The target is the rod shape-determining protein RodA from Eikenella corrodens, possibly a single domain of it: MLIQEHQPTSACHIDHYQPGQIEIDGHTYRQAVLLDGGGGVQTVNLHSAAELQAADLALAAASRPEVILIGTGERQQFLHPRIAAAASGIGVECMHTAAAVRTYLLLQSEGRRIWAWLWP

The starting design is a minibinder of 86 residues: GSKEEEFKKMMEKIKKVVESVEGKPFEEVAPGLKIIFYREFDIAQVFFSDEDPYKYDYEQEVILGIYVFYDKNDEVIRIHYNDFFQ

Backbone model:
């Protein structure tokens, strides 16, 4: 059994989260955002993660991230298995957004390439 | 509240879920585990092998904020604990 304490190593792009609001690089977002793994932030016009379709997941997978992360808002939601399967062997992790933000920062600190949708 | 008491509480949280998921005493599973505590993110993770922990088939939330990740054979790959140090 190996036990380790993680050592913080990187600056964070997501500055703050509270229900209804995500602050990224000094900008405040009150709607869903996409962090595409290349440092870009895009707003997303979908009202909830339940609106994601197979084509969205296939597009995310085409960018070849190590993880697809979905912050589903204040409440946990899961994708239909057929929708998640469109990610073609890339893990899709769904969490409520407070947990997803912390998971994003964890994965980023480990140098992982992440495609993330975050609903405030 | 010593560091020893804190560590014991941390390990009790880990053991409870591992035993529940594996259906075995922790001591039988423990030799193969890697456990990482991410204090700055309030997360702990348990890894069941040296293989890539993000290549899995499905996830399940077994308790609020605690996710178990399985391969195609329903074997556990990783457990992710949110809100671990509260």

The site has several parts. The binder's first strand pairs with the target's N-terminal segment, M1 to H6. Nearby, a target helix offers the greasy L105, L106 and L107 between the charged R102 and E110, with R112 just beyond. Farther along lie the target strand containing E93 and M95 and a loop bearing Q76 and F78.

All structures and binding outcomes here come from a prediction model, and none has been measured. Each step mutates the incumbent, the best binder so far, and is compared with it.

What does R39K do in the loop after the binder's first strand? Predicted binding is about unchanged, so the starting design stays. R39 lies against the target's E5 and forms a salt bridge with it. Lysine gives up the packing but keeps the bridge, suggesting that either positive side chain serves here.

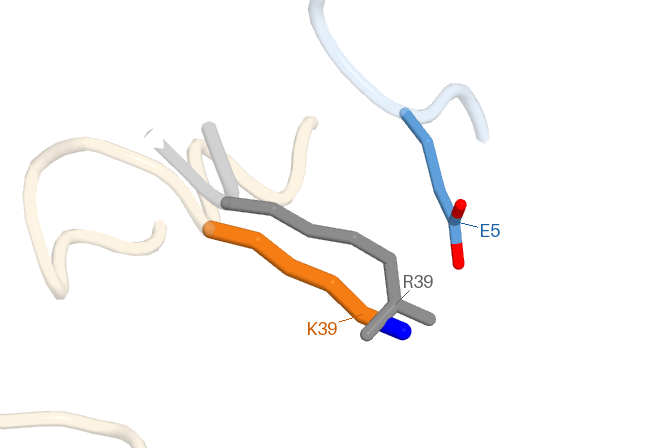
R39K beside the target's E5, with the old side chain gray, the new one orange and target residues blue, as in the other close-ups. Throughout, dashed lines are the polar contacts of just the one model drawn; some don't hold up in repeat predictions, and the text doesn't count them.

How does A30L/I36Y, in the second helix and first strand, compare? The calculation has no real preference, and the incumbent remains. Leucine reaches the target's M1 better than alanine does, but the binder's M11, F26 and I35 lose their contact with it. Position 36 exchanges the target's H6 for L2 and Q4. The larger side chains seem merely to redistribute the packing.

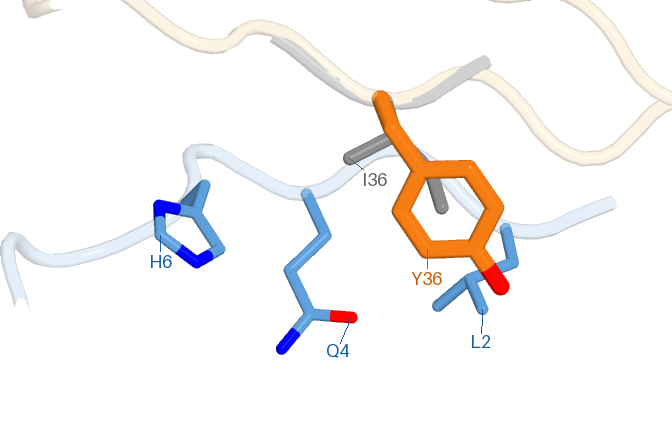
I36Y with the target's L2, Q4 and H6.

What happens with Y56N/V62E, in a loop and the third strand? This variant is expected to be a stronger binder and becomes the incumbent. Y56 lies against the target's G91 and E93 and hydrogen-bonds to the V92 backbone, whereas asparagine makes no lasting contact. E62 only grazes the target's Q76 and F78. Elsewhere, the binder's D42 gains a salt bridge to R102 and its Y54 a hydrogen bond to E93, though some other hydrogen bonds go. The benefit may lie in this resettling and cannot be assigned to either mutation.

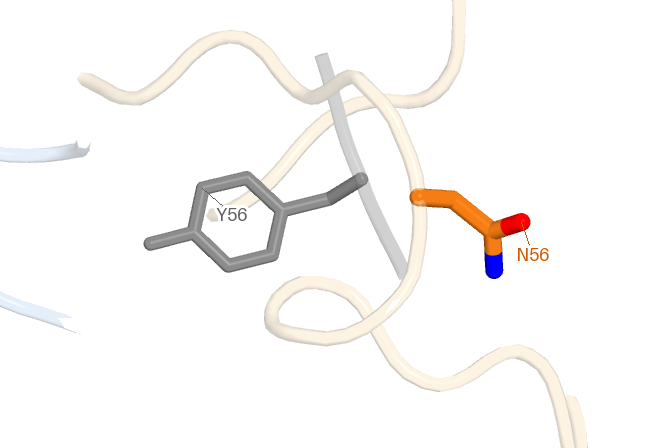
Y56N, with the old binder laid onto the new pose and no target residue near enough to draw.

How does F41Q/Y54H/F69L fare? It is predicted to weaken binding greatly and is dropped. In the incumbent, the loop residue F41 covers the target's R102, L105 and L106. Y54, in another loop, rests against the target's V67, L107 and R112 and bonds to E93, which F69 on the fourth strand just brushes. The variant has no reliable pose, so its contacts are unknown. Putting smaller, more polar residues over both greasy patches is a plausible cause.

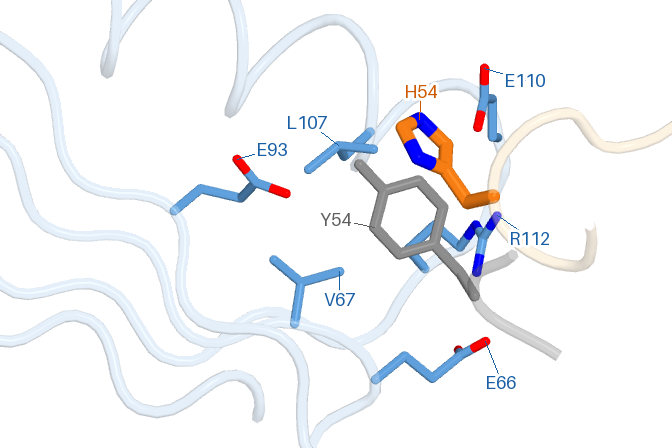
Y54H among the target's V67, E93, L107 and R112.

And F41A/I43K/F69R? The calculation strongly disfavors it, finding no dependable complex, and the incumbent stands. I43, on the second strand, joins F41 against the target's R102 and L106. Alanine would leave the leucines exposed, while lysine would bring a positive charge to a hydrophobic spot beside an arginine. Either could hurt, as could the arginine at 69.

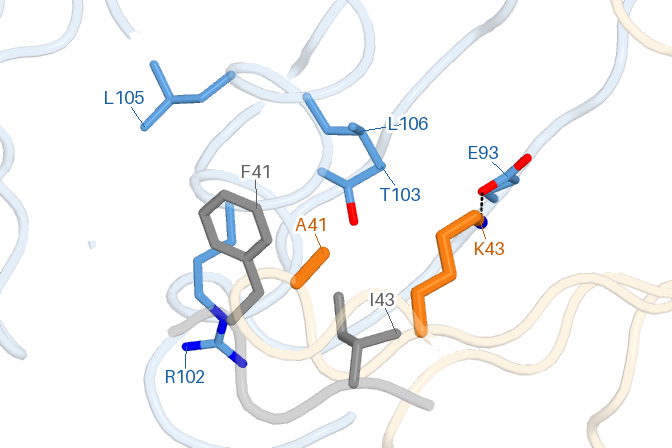
F41A and I43K facing the target's R102, T103, L105 and L106.

What is the effect of Q45L/Y67Q/F69V, all on binder strands? The variant is expected to be a weaker binder and is set aside. Q45 and F69 touch the target only lightly, but Y67 lies across its E93 and M95 and hydrogen-bonds to the C94 backbone. With the new pose uncertain, one can only infer that glutamine and valine offer the target strand less surface than the rings they replace.

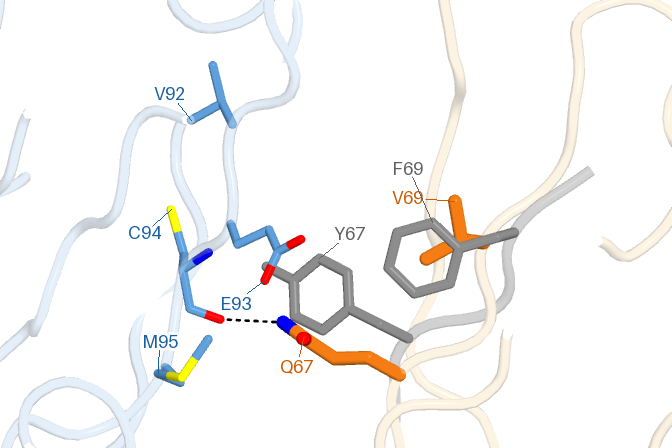
Y67Q and F69V opposite the target's V92, E93, C94 and M95.

Where does Y54M/E62I lead? It is predicted to diminish binding sharply and is not kept. No trustworthy pose emerges. Methionine is hydrophobic, but lacks the flat ring and hydroxyl with which Y54 meets the target's V67, L107, R112 and E93. Since E62 is hardly engaged and Y54H also belongs to a much weaker prediction, the lost tyrosine is the likelier cause, though neither step isolates it.

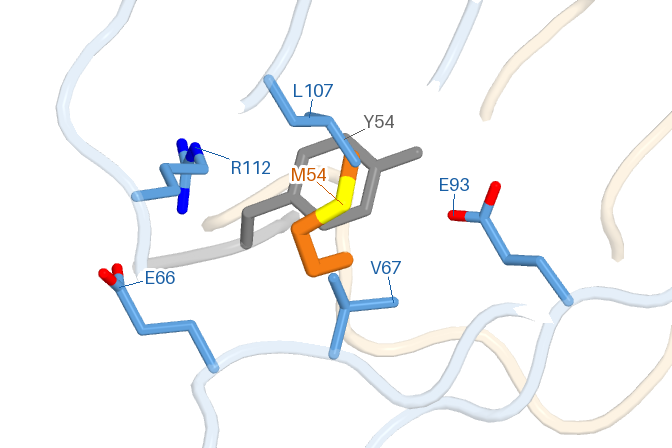
Y54M near the target's V67, E93, L107 and R112.

What about D83L, in the loop near the binder's C-terminus? Binding is expected to stay much the same, as does the incumbent. D83 hydrogen-bonds to the target's H96 and pairs with R102, and leucine does neither. Other contacts shift, including a new hydrogen bond from the binder's Q45 to E110. The aspartate appears dispensable, perhaps because water competes well for exposed polar groups.

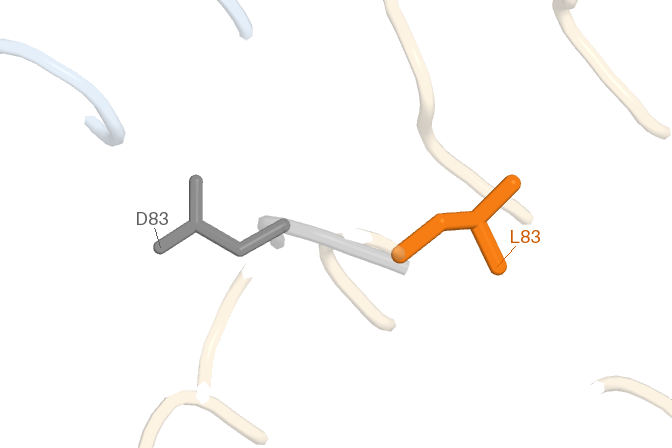
D83L, with the old binder laid onto the new pose and no target residue within drawing range.

Does D50E change anything? The calculation rates it about level with the incumbent, which is retained. Neither acid at this loop position holds a contact with the target, and the only addition is packing between the binder's Y54 and the target's E93. A conservative swap off the interface has little to act on.

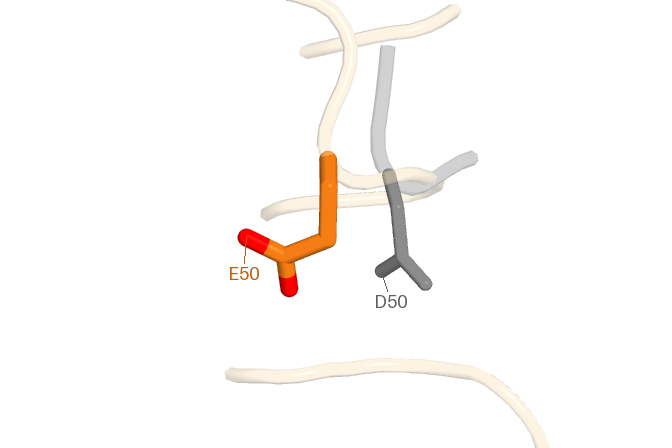
D50E, with no target residue close enough to show.

How does I43W/Y58D/N82G turn out? This is expected to be a far weaker binder, with no convincing pose, and it is discarded. Tryptophan may be too bulky for I43's place against the target's R102 and L106. Y58, in a loop, skims the target's G91 and E93, where aspartate would face a like charge. Glycine on the fifth strand removes the side chain with which N82 meets the target's A99 and bonds to T103, and may loosen the sheet. These effects cannot be separated.

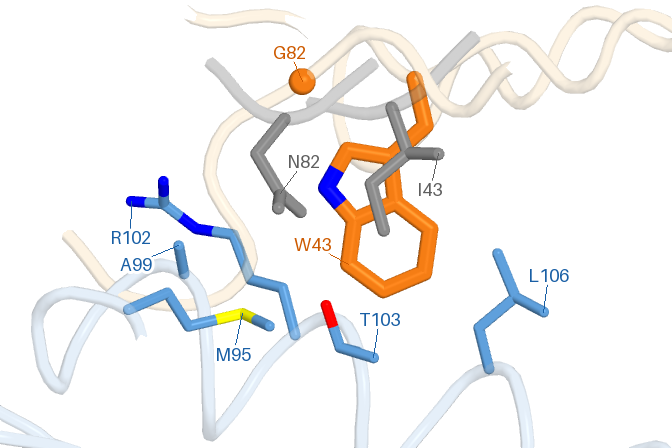
I43W and N82G laid onto the earlier design's pose, near the target's A99, R102, T103 and L106.

What comes of M10E/I66V/F69Y? The combination is predicted to strengthen binding and takes over as incumbent. Positions 10, in the first helix, and 66, in the fourth strand, have no stable target contact before or after. At 69, the added hydroxyl turns a glancing touch on the target's E93 into a hydrogen bond. That is the most direct explanation, although the other mutations may contribute. The binder's R78 also ceases to crowd the like-charged R112, while its H80 loses contact with T103.

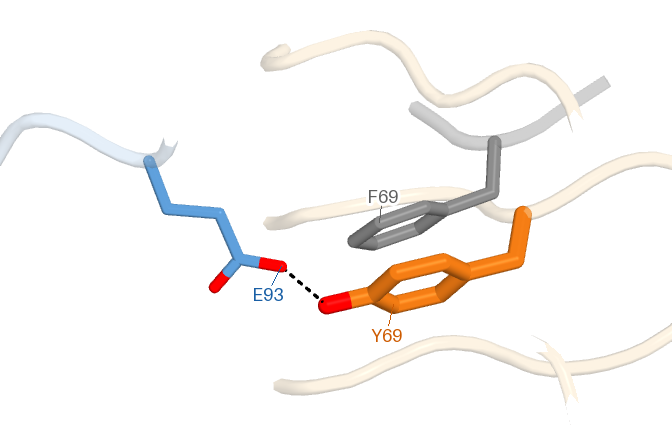
F69Y beside the target's E93.

What does L33Y do on the first strand? It is disfavored by the calculation and is not adopted here. Both residues make the same backbone hydrogen bond to the target's L2. The binder's R78 again comes near the target's R112, a possible source of repulsion, but the contacts at 33 do not explain the result.

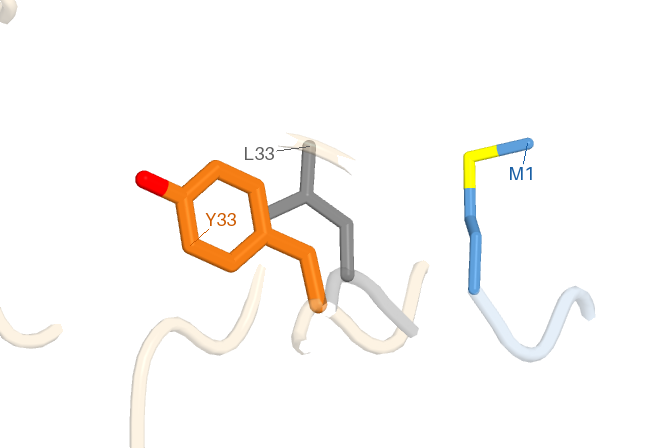
L33Y near the target's M1.

How does K55R/Y69F/N82D measure up? It is predicted to weaken binding, leaving the incumbent in place. The loop residue K55 forms a salt bridge with the target's E66, whereas arginine only brushes G89. Phenylalanine at 69 gives up the hydrogen bond to E93. D82 stays against the target's A99 and trades a hydrogen bond to T103 for a salt bridge to R102, which apparently does not make up the losses. The result fits a useful hydroxyl at 69 without proving it.

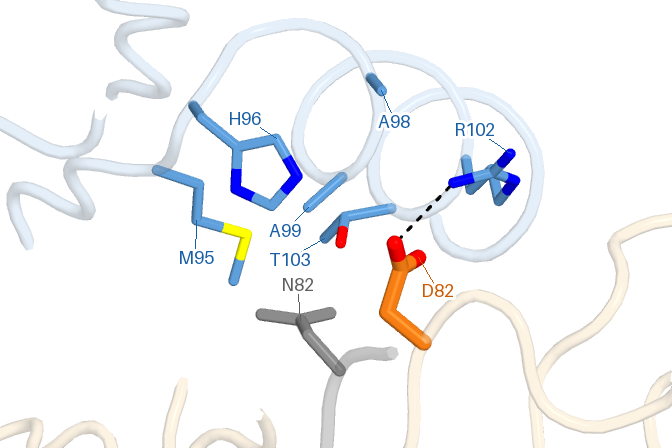
N82D among the target's H96, A99, R102 and T103.

What follows from E62L? It is predicted to boost binding and is carried forward. The glutamate grazes the target's Q76 and F78, and the leucine has no persistent contact in this model, so the gain is not explained locally. Removing a charge near the hydrophobic F78 may help. Elsewhere, the binder's Y38 regains a hydrogen bond to E110 and its M11 meets I3, while its D52 loses a salt bridge to R112.

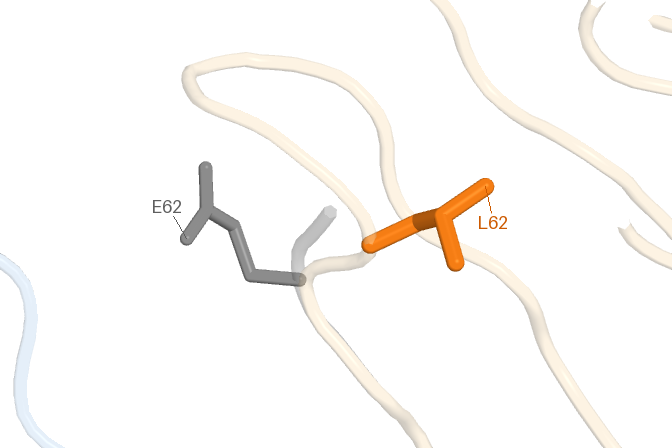
E62L, with the old binder laid onto the new pose and no target residue near enough to appear.

How does F7Y/L33Y/F41H perform? The calculation favors it, making it the new incumbent. In the first helix, F7 rests on the target's I3, while tyrosine only skims I3 and E5. Y33 keeps the backbone bond to L2. H41 loses phenylalanine's contacts with the target's R102 and S109 but still covers L105 and L106, so a smaller, more polar ring seems sufficient. The binder's D52 also recovers its bridge to R112. No single mutation can be credited, and L33Y, disfavored alone earlier, may either depend on context or be outweighed.

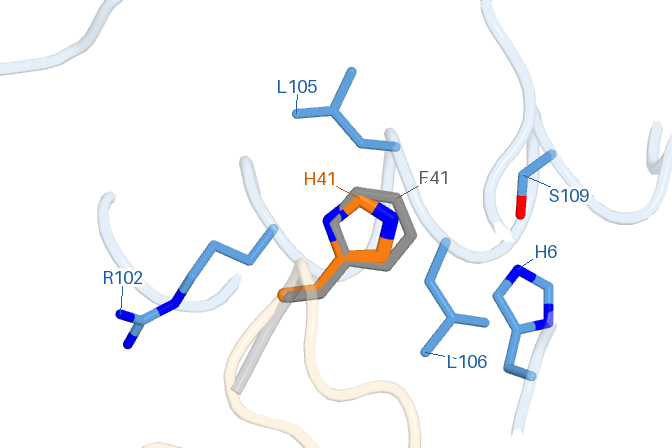
F41H with the target's H6, R102, L105, L106 and S109.

What is the outcome of I36H/Y38N/P53W? Binding is predicted to weaken severely, and the variant, which lacks a credible pose, is rejected. I36 leans on the target's H6. Y38, on the same strand, spans the target's H6, L106 and E110 and hydrogen-bonds to the last, a reach that asparagine probably cannot match. P53 scarcely meets the target's R112, but tryptophan could reshape the loop holding the binder's Y54. Any of these could contribute.

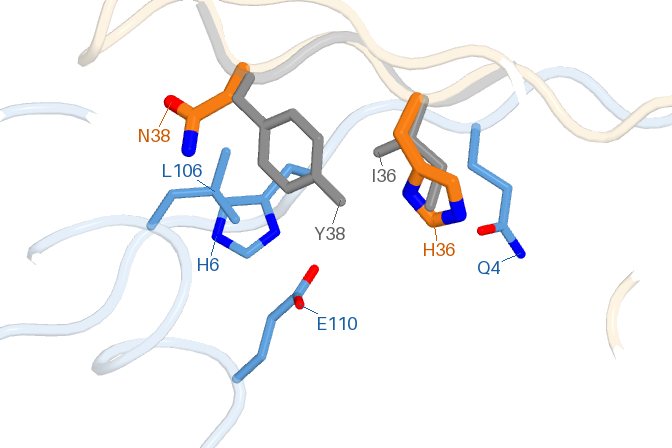
Y38N and I36H laid onto the earlier design's pose, by the target's Q4, H6, L106 and E110.

What happens on reverting position 7 with Y7F? It makes little difference to predicted binding, so Y7 stays. Tyrosine touches the target's I3 and E5 only faintly, and the restored phenylalanine has no consistent contact. This suggests that F7Y contributes little to the gain from F7Y/L33Y/F41H.

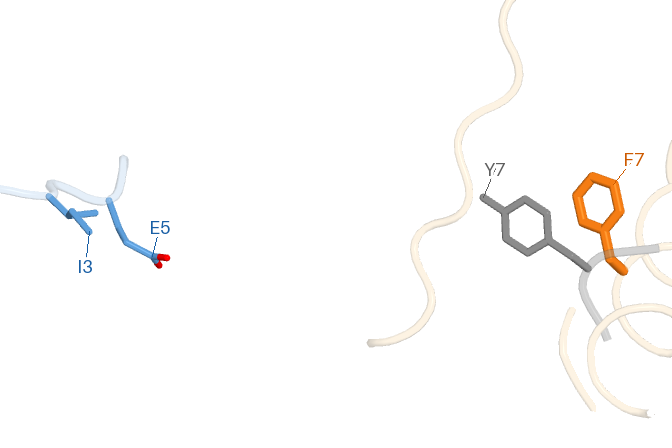
Y7F near the target's I3 and E5.

And how does F37L/Q60L/Y67E compare? It is expected to be a much weaker binder and is not taken up. L37 preserves the backbone pairing with the target's Q4 and H6 but loses the ring's contact with I3. Q60, on the third strand, meets the target's F78, E93 and C94 and bonds to the C94 backbone, while leucine retains only E93. Y67, by now lying against the target's Q76 and M95 and bonded to Q76, becomes a glutamate close to the negative E93. Lost packing, lost hydrogen bonds and repulsion probably add up.

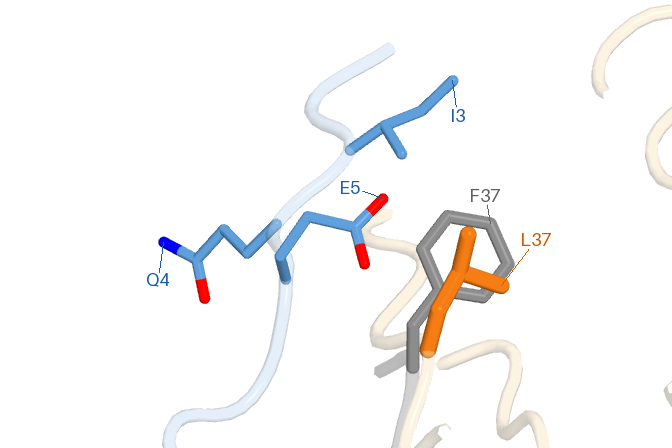
F37L facing the target's I3, Q4 and E5.

The best design overall is therefore the incumbent established by F7Y/L33Y/F41H. It differs from the start by F7Y/M10E/L33Y/F41H/Y56N/V62L/I66V/F69Y, has a confidently modelled interface and is expected to be a far stronger binder.

Its sequence is: GSKEEEYKKEMEKIKKVVESVEGKPFEEVAPGYKIIFYREHDIAQVFFSDEDPYKNDYEQELILGVYVYYDKNDEVIRIHYNDFFQ

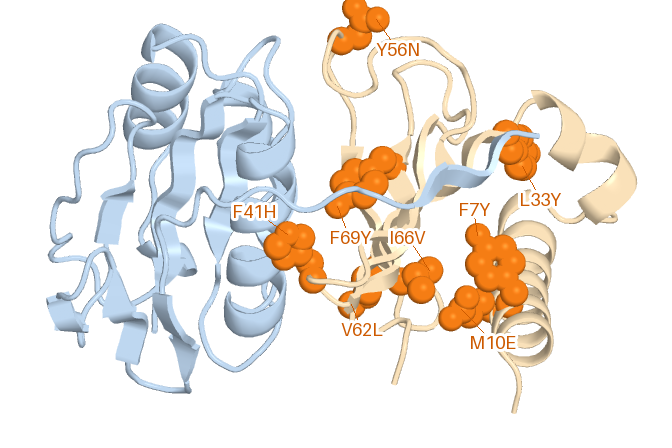
The whole final complex, with the target pale blue, the binder pale orange and side chains that differ from the start as orange spheres.

The predictions favor a binder whose residues 31 to 37 pair through their backbone with the target's N-terminal segment, with hydrophobic M11, F26, I35 and F37 around the target's M1 and I3. Against the target's L105 and L106, they favor a ring at 41, either histidine or phenylalanine, and a compact hydrophobe at 43. Tyrosines suit places where greasy surface adjoins a polar group: binder position 38 at L106 and E110, 54 at V67, L107 and R112, 67 at Q76 and M95, and 69 at E93. The binder's Q60 bonds to the target's C94 backbone and N82 sits against A99. Leucine is preferred to glutamate at 62, and in the final model it rests on the target's Q76 and F78.

Binder positions 7, 39, 50 and 83 tolerate the substitutions tried. The calculations disfavor variants that strip the rings from 37, 38, 41, 54 or 67, put charge or great bulk at 43, or place an acid beside the target's E93. Those warnings come from combined mutations, so they are firmer about each patch than about any single residue.